# A nanobody against a bacterial ASCH domain, one mutant at a time

The nanobody in this series covers a mixed surface on a bacterial ASCH domain-containing protein. Acidic side chains line a group of strands and a helix, an exposed loop offers its backbone, and another helix presents a hydrophobic patch.

Target sequence: MNQAQIEDYWQSYLTMVAGGNSSSDEQYDAEPFGDNLQLADELGKLVLVGVKTATCSALWEWEAEGSPLPEVGLKTIVLDGKNKPLCIIETTEVKIRAFREVDAQFAYDEGEGDRSLDAWRTAHWEYFSRVLPLIGKEPTSDMPLVCERFRVVYK

Starting nanobody: EVQLVESGGGLVKPGGSLRLSCAASGFSFSTFNMAWFRQAPGKEREFVSAISRLGDTSYVDSVKGRFTISRDNAKNSLYLQMNSLRAEDTAVYYCAATRTHPRMGISRFYWGQGTLVTVSS

Computed backbone of the complex, before any changes:
Amino acid sequence: MNQAQIEDYWQSYLTMVAGGNSSSDEQYDAEPFGDNLQLADELGKLVLVGVKTATCSALWEWEAEGSPLPEVGLKTIVLDGKNKPLCIIETTEVKIRAFREVDAQFAYDEGEGDRSLDAWRTAHWEYFSRVLPLIGKEPTSDMPLVCERFRVVYK
Amino acid sequence: EVQLVESGGGLVKPGGSLRLSCAASGFSFSTFNMAWFRQAPGKEREFVSAISRLGDTSYVDSVKGRFTISRDNAKNSLYLQMNSLRAEDTAVYYCAATRTHPRMGISRFYWGQGTLVTVSS
């Protein structure tokens, strides 16, 4: 059910960019932001309104999934907490940084809380403390993060 | 349908051992991270241990050195060897299966029905 809705949303985007002709084999991701439904609603709203233009994940999560890292140009349908499409983003930058190396500008661009580096560090340490044990890891200040920047390309 | 069925619970004296098993079906077991949680009477469900699809393990501090998590992908089974059991280990133990989506990080859990472990003299 949701997969058909997601595909229909992708087709609407392709129609808009192609002027009514959709024949793309382009791959896309479809994911909510955050590790729970409430957070997905909150972060998805921030993306939709342009406050959140960056995100990060632990490199260890990519390794545990066996998934290729995101690349510039990747399209992602951002889902809300009920897995409904909100918008499409395009990845514009991918860089690996240690947790301790994330700077104030990146924290601001993640758009969460008061957008300060201190708030970012507190919130993300708590987040990684919830998710990393599930893959047999613990957060450290040296843990490598996959840091992405993106822009909204369709609403 | 995803199904997780725990077994191996029971009554054991302090200092004793139990081995919990979780038989999994309805999904590709080898692609999931697996975990044990427990819930003591009057308490919230708490994390005990996890083993990733790559075999990396984690434990809550209170069980480190006493509990060992393992998985057998050929048998679609998850195990928890519990040694040196204490009264505070008394709880219903739940098998859980999850995937972590790295980019956005939502963890959704599939749960078993639980198996009761009672540690009492």

Residues are numbered sequentially along each chain, without an antibody numbering scheme. All structures and binding outcomes here are computed predictions rather than measurements. Each mutant is compared with its parent, the best design up to that point.

## 1. R108F

In the binder's CDR3, R108 only grazes target N83. Modeling R108F suggests essentially unchanged binding, and the parent stays.

F108 finds no stable partner, and binder R103 loses a hydrogen bond to target T91. Neither the arginine at 108 nor that bond appears to contribute much.

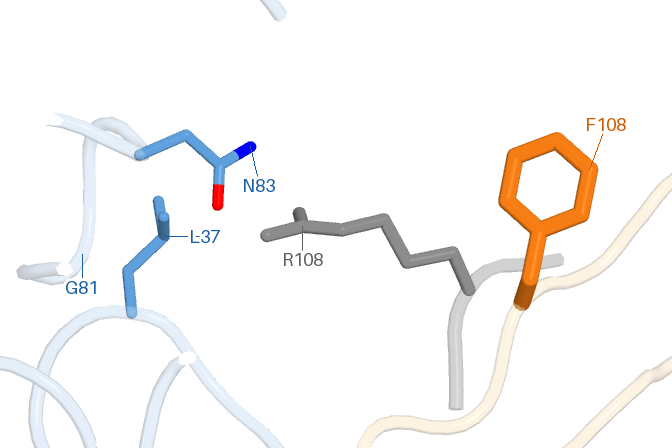
R108F near target L37, G81 and N83, with the old side chain gray, the new one orange and target residues blue. Each close-up shows one of several predicted models, with close polar atoms joined by dashes; only those that persist from model to model count as bonds in the text.

## 2. R103N

CDR3 residue R103 forms salt bridges with target D29 and E148, hydrogen-bonds to T76 and T91, and lies against W62 and P70. Given R103N, predicted binding drops, so arginine is retained.

The mutant has no reliably placed complex. Asparagine probably lacks both the reach and the charge to engage these acidic strands as arginine does.

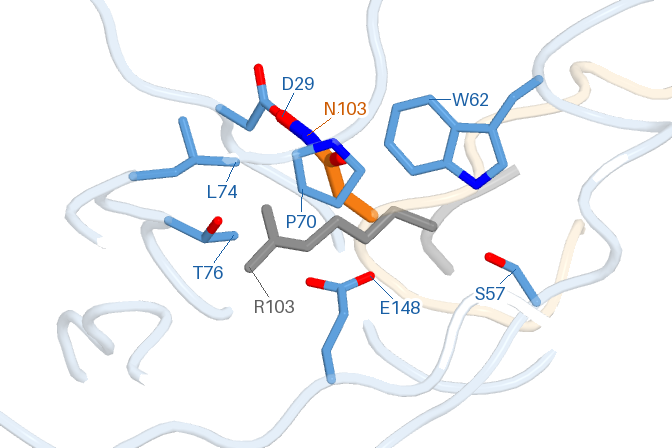
R103N among target D29, W62, T76 and E148.

## 3. A50K and R53D

In CDR2, A50 touches target L134, while R53 rests against target A64 and E65 and hydrogen-bonds to their backbone. With A50K and R53D, the binder is expected to bind worse, and both are set aside.

No dependable binding geometry emerges. Lysine may crowd a hydrophobic contact, or aspartate may be repelled by the acidic helix, but the effects cannot be separated.

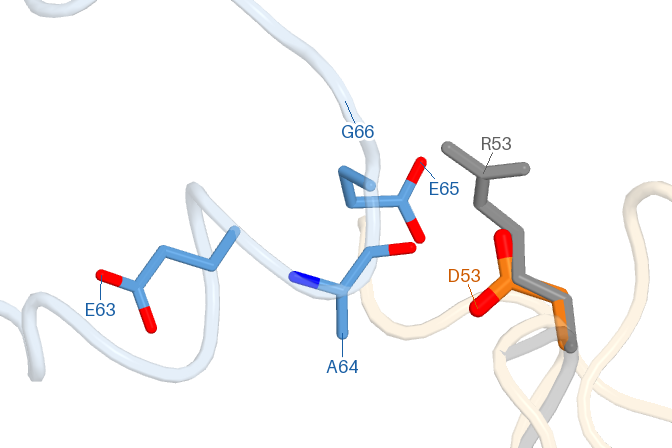
R53D, with the mutant laid onto the parent's pose, beside target E63, A64, E65 and G66.

## 4. L54Q

CDR2 residue L54 leans on target A64. When L54Q is modeled, the complex is destabilized, so leucine remains.

The mutant's placement is too uncertain to assign contacts. A polar amide is plausibly a poorer partner than leucine for alanine's methyl group.

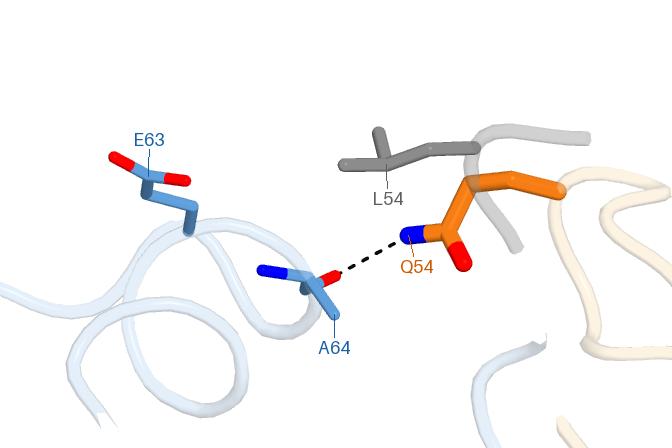
L54Q beside target E63 and A64.

## 5. T100L

In CDR3, T100 touches target E61, and its backbone hydrogen-bonds to target E65. After T100L, the binder is predicted to bind far more tightly, and this mutant becomes the parent.

L100 preserves those interactions, lies against target E65, and reaches V131 and I135 on the hydrophobic helix. Burying nonpolar surface between the helices probably outweighs the losses elsewhere: binder R53 no longer nestles against target A64, nor binder I106 against target P32, and binder R103 gives up its bond to target T91.

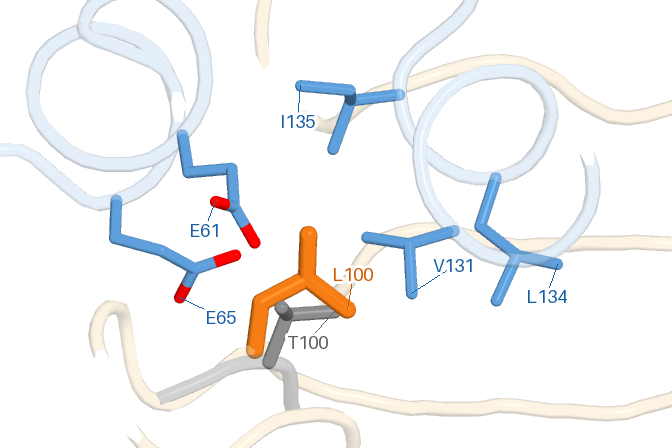
T100L among target E61, E65, V131, L134 and I135.

## 6. R99L and P102S

Binder R99 forms a salt bridge with target E65, and binder P102 sits against target E61 and W62. Together, R99L and P102S greatly impair predicted binding, and neither is kept.

The complex cannot be placed with confidence. Loss of the charge pair, a looser CDR3 without proline, or both could be responsible.

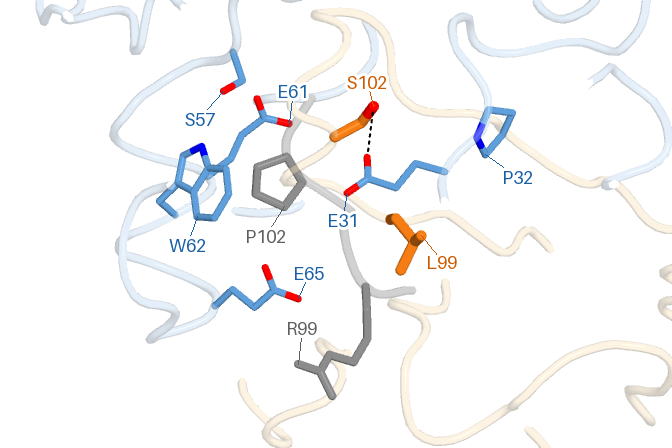
R99L and P102S near target E61, W62 and E65.

## 7. S58N and L100H

CDR2 residue S58 contacts target P133 and G136 and hydrogen-bonds to the P133 backbone. Binder L100 spans target E61, E65, V131 and I135. Modeling S58N with L100H suggests much poorer binding, so the parent stands.

No trustworthy arrangement results. Polar histidine may suit the hydrophobic patch badly, although asparagine could also disturb the backbone bond.

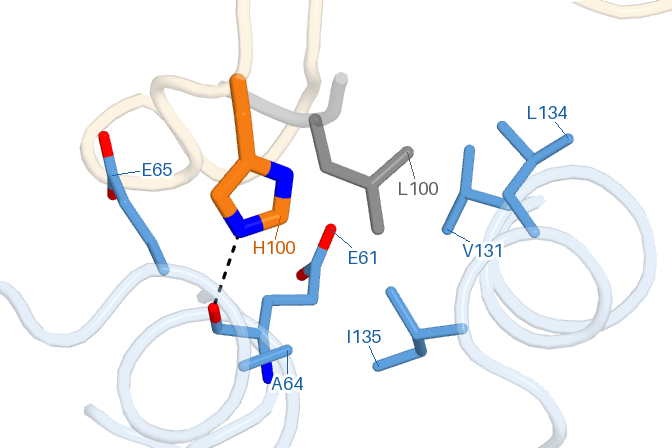
L100H among target E61, E65, V131 and I135.

## 8. M104W

CDR3 residue M104 lies along target E31, P32 and F33. Given M104W, computed binding stays about level, and methionine remains.

W104 touches the same residues and adds a backbone hydrogen bond with target G34. The larger side chain apparently gains little on this loop.

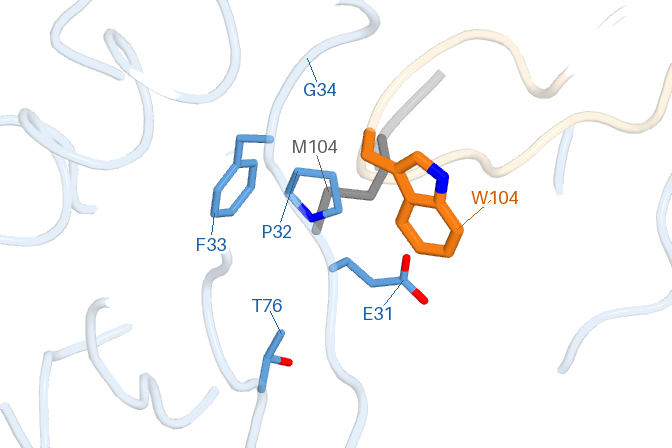
M104W along target E31, P32, F33 and G34.

## 9. T31D and M104S

Binder T31, in CDR1, has no persistent contact with the target, while binder M104 covers target E31 through F33. If given T31D and M104S, the binder is expected to bind better. Both pass into the new parent.

Binder D31 also lacks a steady partner. S104 touches target P32 and makes a main-chain hydrogen bond with D35. A small residue may let the backbones fit together more easily, but this pair alone cannot assign credit.

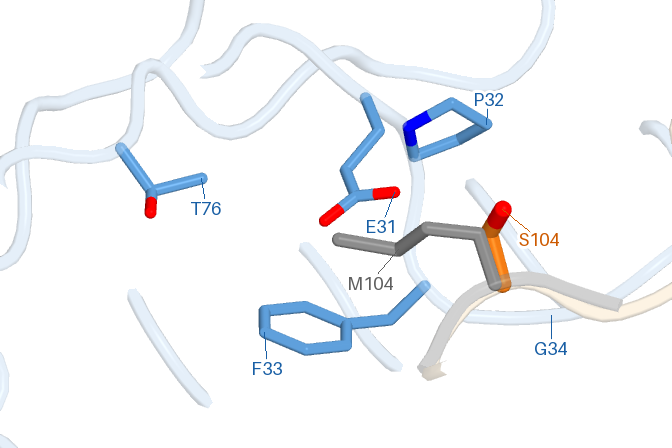
M104S along target E31, P32, F33 and G34.

## 10. R108D

In this parent, binder R108 makes no lasting target contact. When R108D is modeled, the complex is stabilized, and the mutation is carried forward.

D108 makes no lasting contact either. Elsewhere, binder D56 gains a contact with target G136 and a salt bridge with K137, binder I106 trades target V131 for P32, and binder R53 lets go of target E65. The benefit seems indirect, and these contacts do not clearly explain it. Since phenylalanine is neutral in mutant 1, merely removing arginine may not suffice.

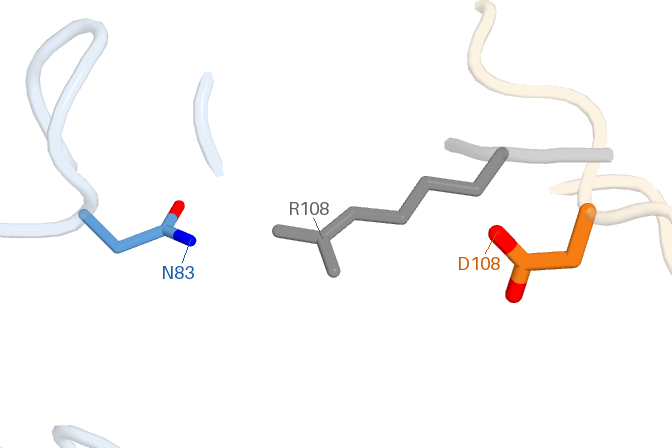
R108D near target N83.

## 11. A50V and R103N

Binder A50 touches target L134. Binder R103 now pairs with target D29, E31 and E148 and also contacts W62 and T76. After A50V and R103N, predicted binding is far looser, and the parent is unchanged.

N103 hydrogen-bonds to target D29 and touches E31 and W62, but the salt bridges vanish. V50 only skims the hydrophobic helix, and the binder's framework residues F37 and F47 lose their hold on it. R103N is unfavorable alone in mutant 2, and valine may add to the harm by displacing its neighbors.

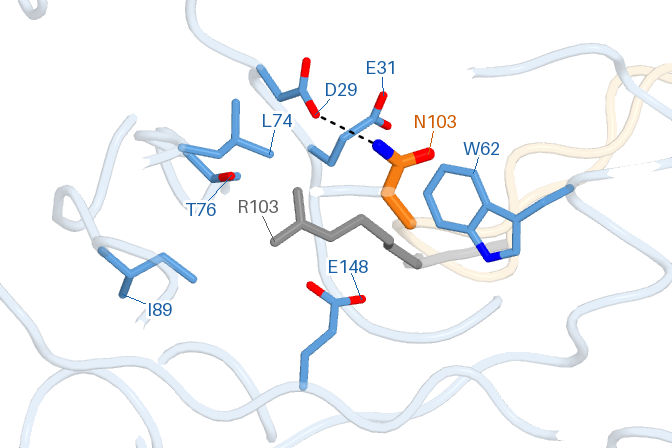
R103N among target D29, E31, W62, T76 and E148.

## 12. P102Y

Binder P102 rests against target E61 and W62. P102Y severely impairs modeled binding, so proline stays.

Y102 still touches target W62 and hydrogen-bonds to S67, but leaves E61. Neighboring contacts rearrange, with binder R103 no longer lying against target W62 and T76. The bulky ring probably distorts a loop that compact, rigid proline holds in shape.

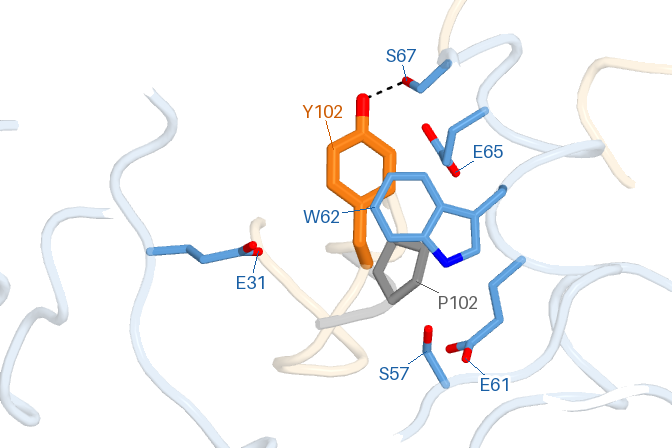
P102Y near target E61, W62, E65 and S67.

## 13. S58T and L100F

Binder S58 contacts target P133 and G136, while binder L100 now lies against target E61, E65, L134 and I135. Modeling S58T with L100F suggests much weaker binding, and neither is adopted.

T58 keeps the bond to the target's P133 backbone and also touches K137. F100 gains target V131 but loses E61, and binder L54 parts from target A64. Phenylalanine may be too bulky between the helices, though threonine's share of the loss is unknown.

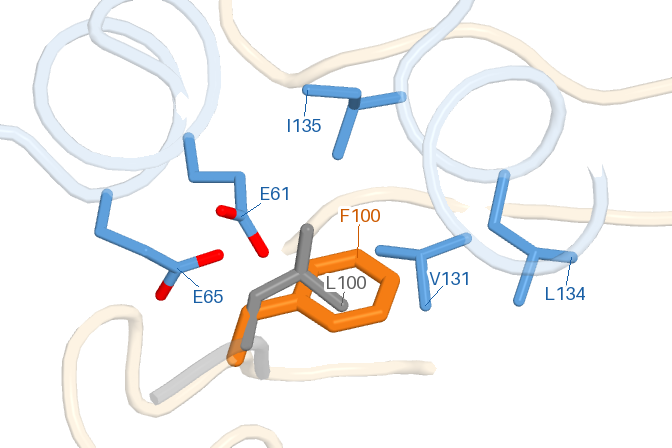
L100F among target E61, E65, V131, L134 and I135.

## 14. S104M

Binder S104 touches target P32, and its backbone now bonds with target G34. Given S104M, predicted binding falls, so serine is retained.

M104 keeps the P32 contact but lacks the bond. Despite some gains elsewhere, binder I106 loses target P32 and D35. This reversal isolates position 104 and supports a contribution from serine in mutant 9. Small size may matter more than the bond itself, which tryptophan also makes without benefit.

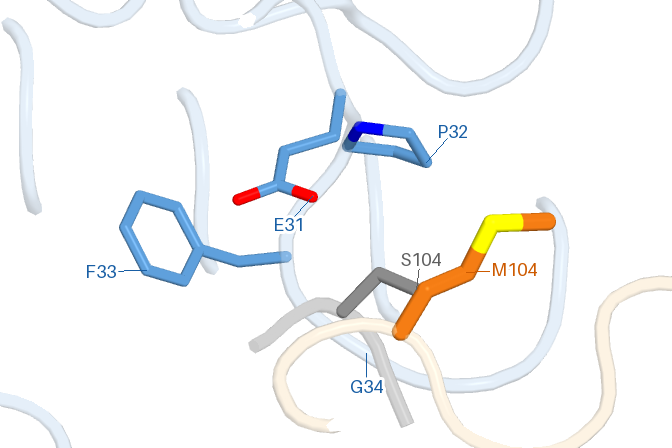
S104M along target E31, P32, F33 and G34.

## 15. L100S and S104P

Binder L100 bridges the target's acidic and hydrophobic helices, and binder S104 meets target P32 and G34. With L100S and S104P, the binder is expected to bind far worse, and the parent stands.

S100 hydrogen-bonds to the backbone of target E61 but does not reach L134 or I135. P104 keeps a backbone bond with target G34 and touches Y127. Lost hydrophobic burial at position 100 is a plausible cause, although proline may also strain the loop.

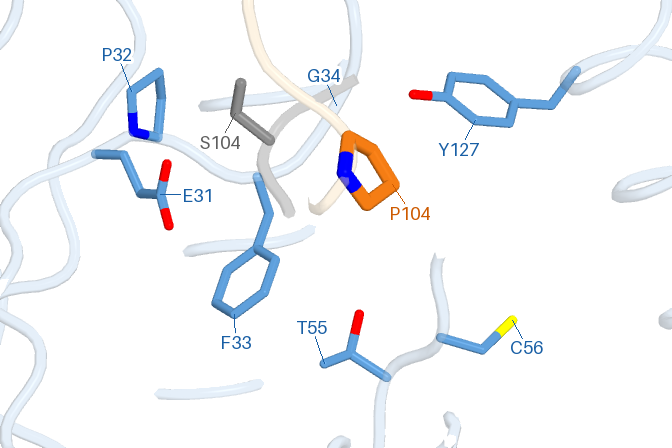
S104P near target P32, G34 and Y127.

## The highest-ranked design

Mutant 10, carrying T31D, T100L, M104S and R108D, ranks best. It is predicted to bind far better than the starting nanobody, with a confidently modeled interface.

Final sequence: EVQLVESGGGLVKPGGSLRLSCAASGFSFSDFNMAWFRQAPGKEREFVSAISRLGDTSYVDSVKGRFTISRDNAKNSLYLQMNSLRAEDTAVYYCAATRLHPRSGISDFYWGQGTLVTVSS

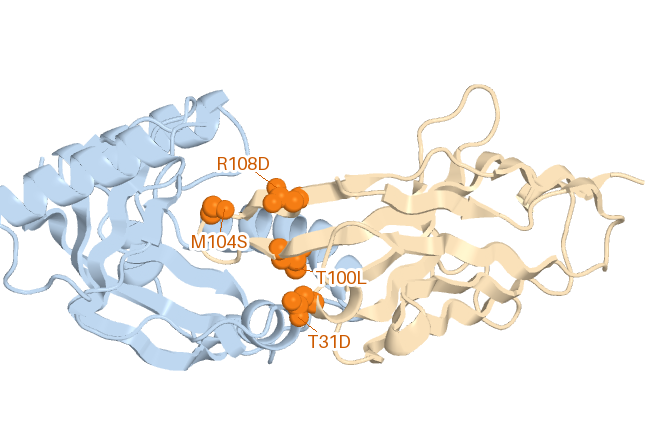
The whole final complex, with the target pale blue, the binder pale orange and the side chains that differ from the start as orange spheres.

## What this target wants from a binder

The predictions favor an interface built around CDR3. Position 103 calls for arginine, long and positive enough to reach target D29, E31 and E148. Position 100 favors leucine, a medium-sized hydrophobic side chain spanning the helices. Proline suits position 102, against target W62, and a small serine suits 104, beside the target's loop.

Around this core, binder F37, F47, A50 and F109 enclose target L134, binder L54 covers target A64, and binder S58 bonds to the target's P133 backbone. Binder R99 and D56 pair with target E65 and K137, respectively. Aspartate is favored at binder position 108 without steady contact, while the value of binder D31 alone is untested.

The predictions argue against asparagine at 103, tyrosine at 102, glutamine at 54 and a return to methionine at 104. Polar or aromatic residues at 100, and larger ones at 50 or 58, also look unpromising, though that evidence comes only from paired mutations.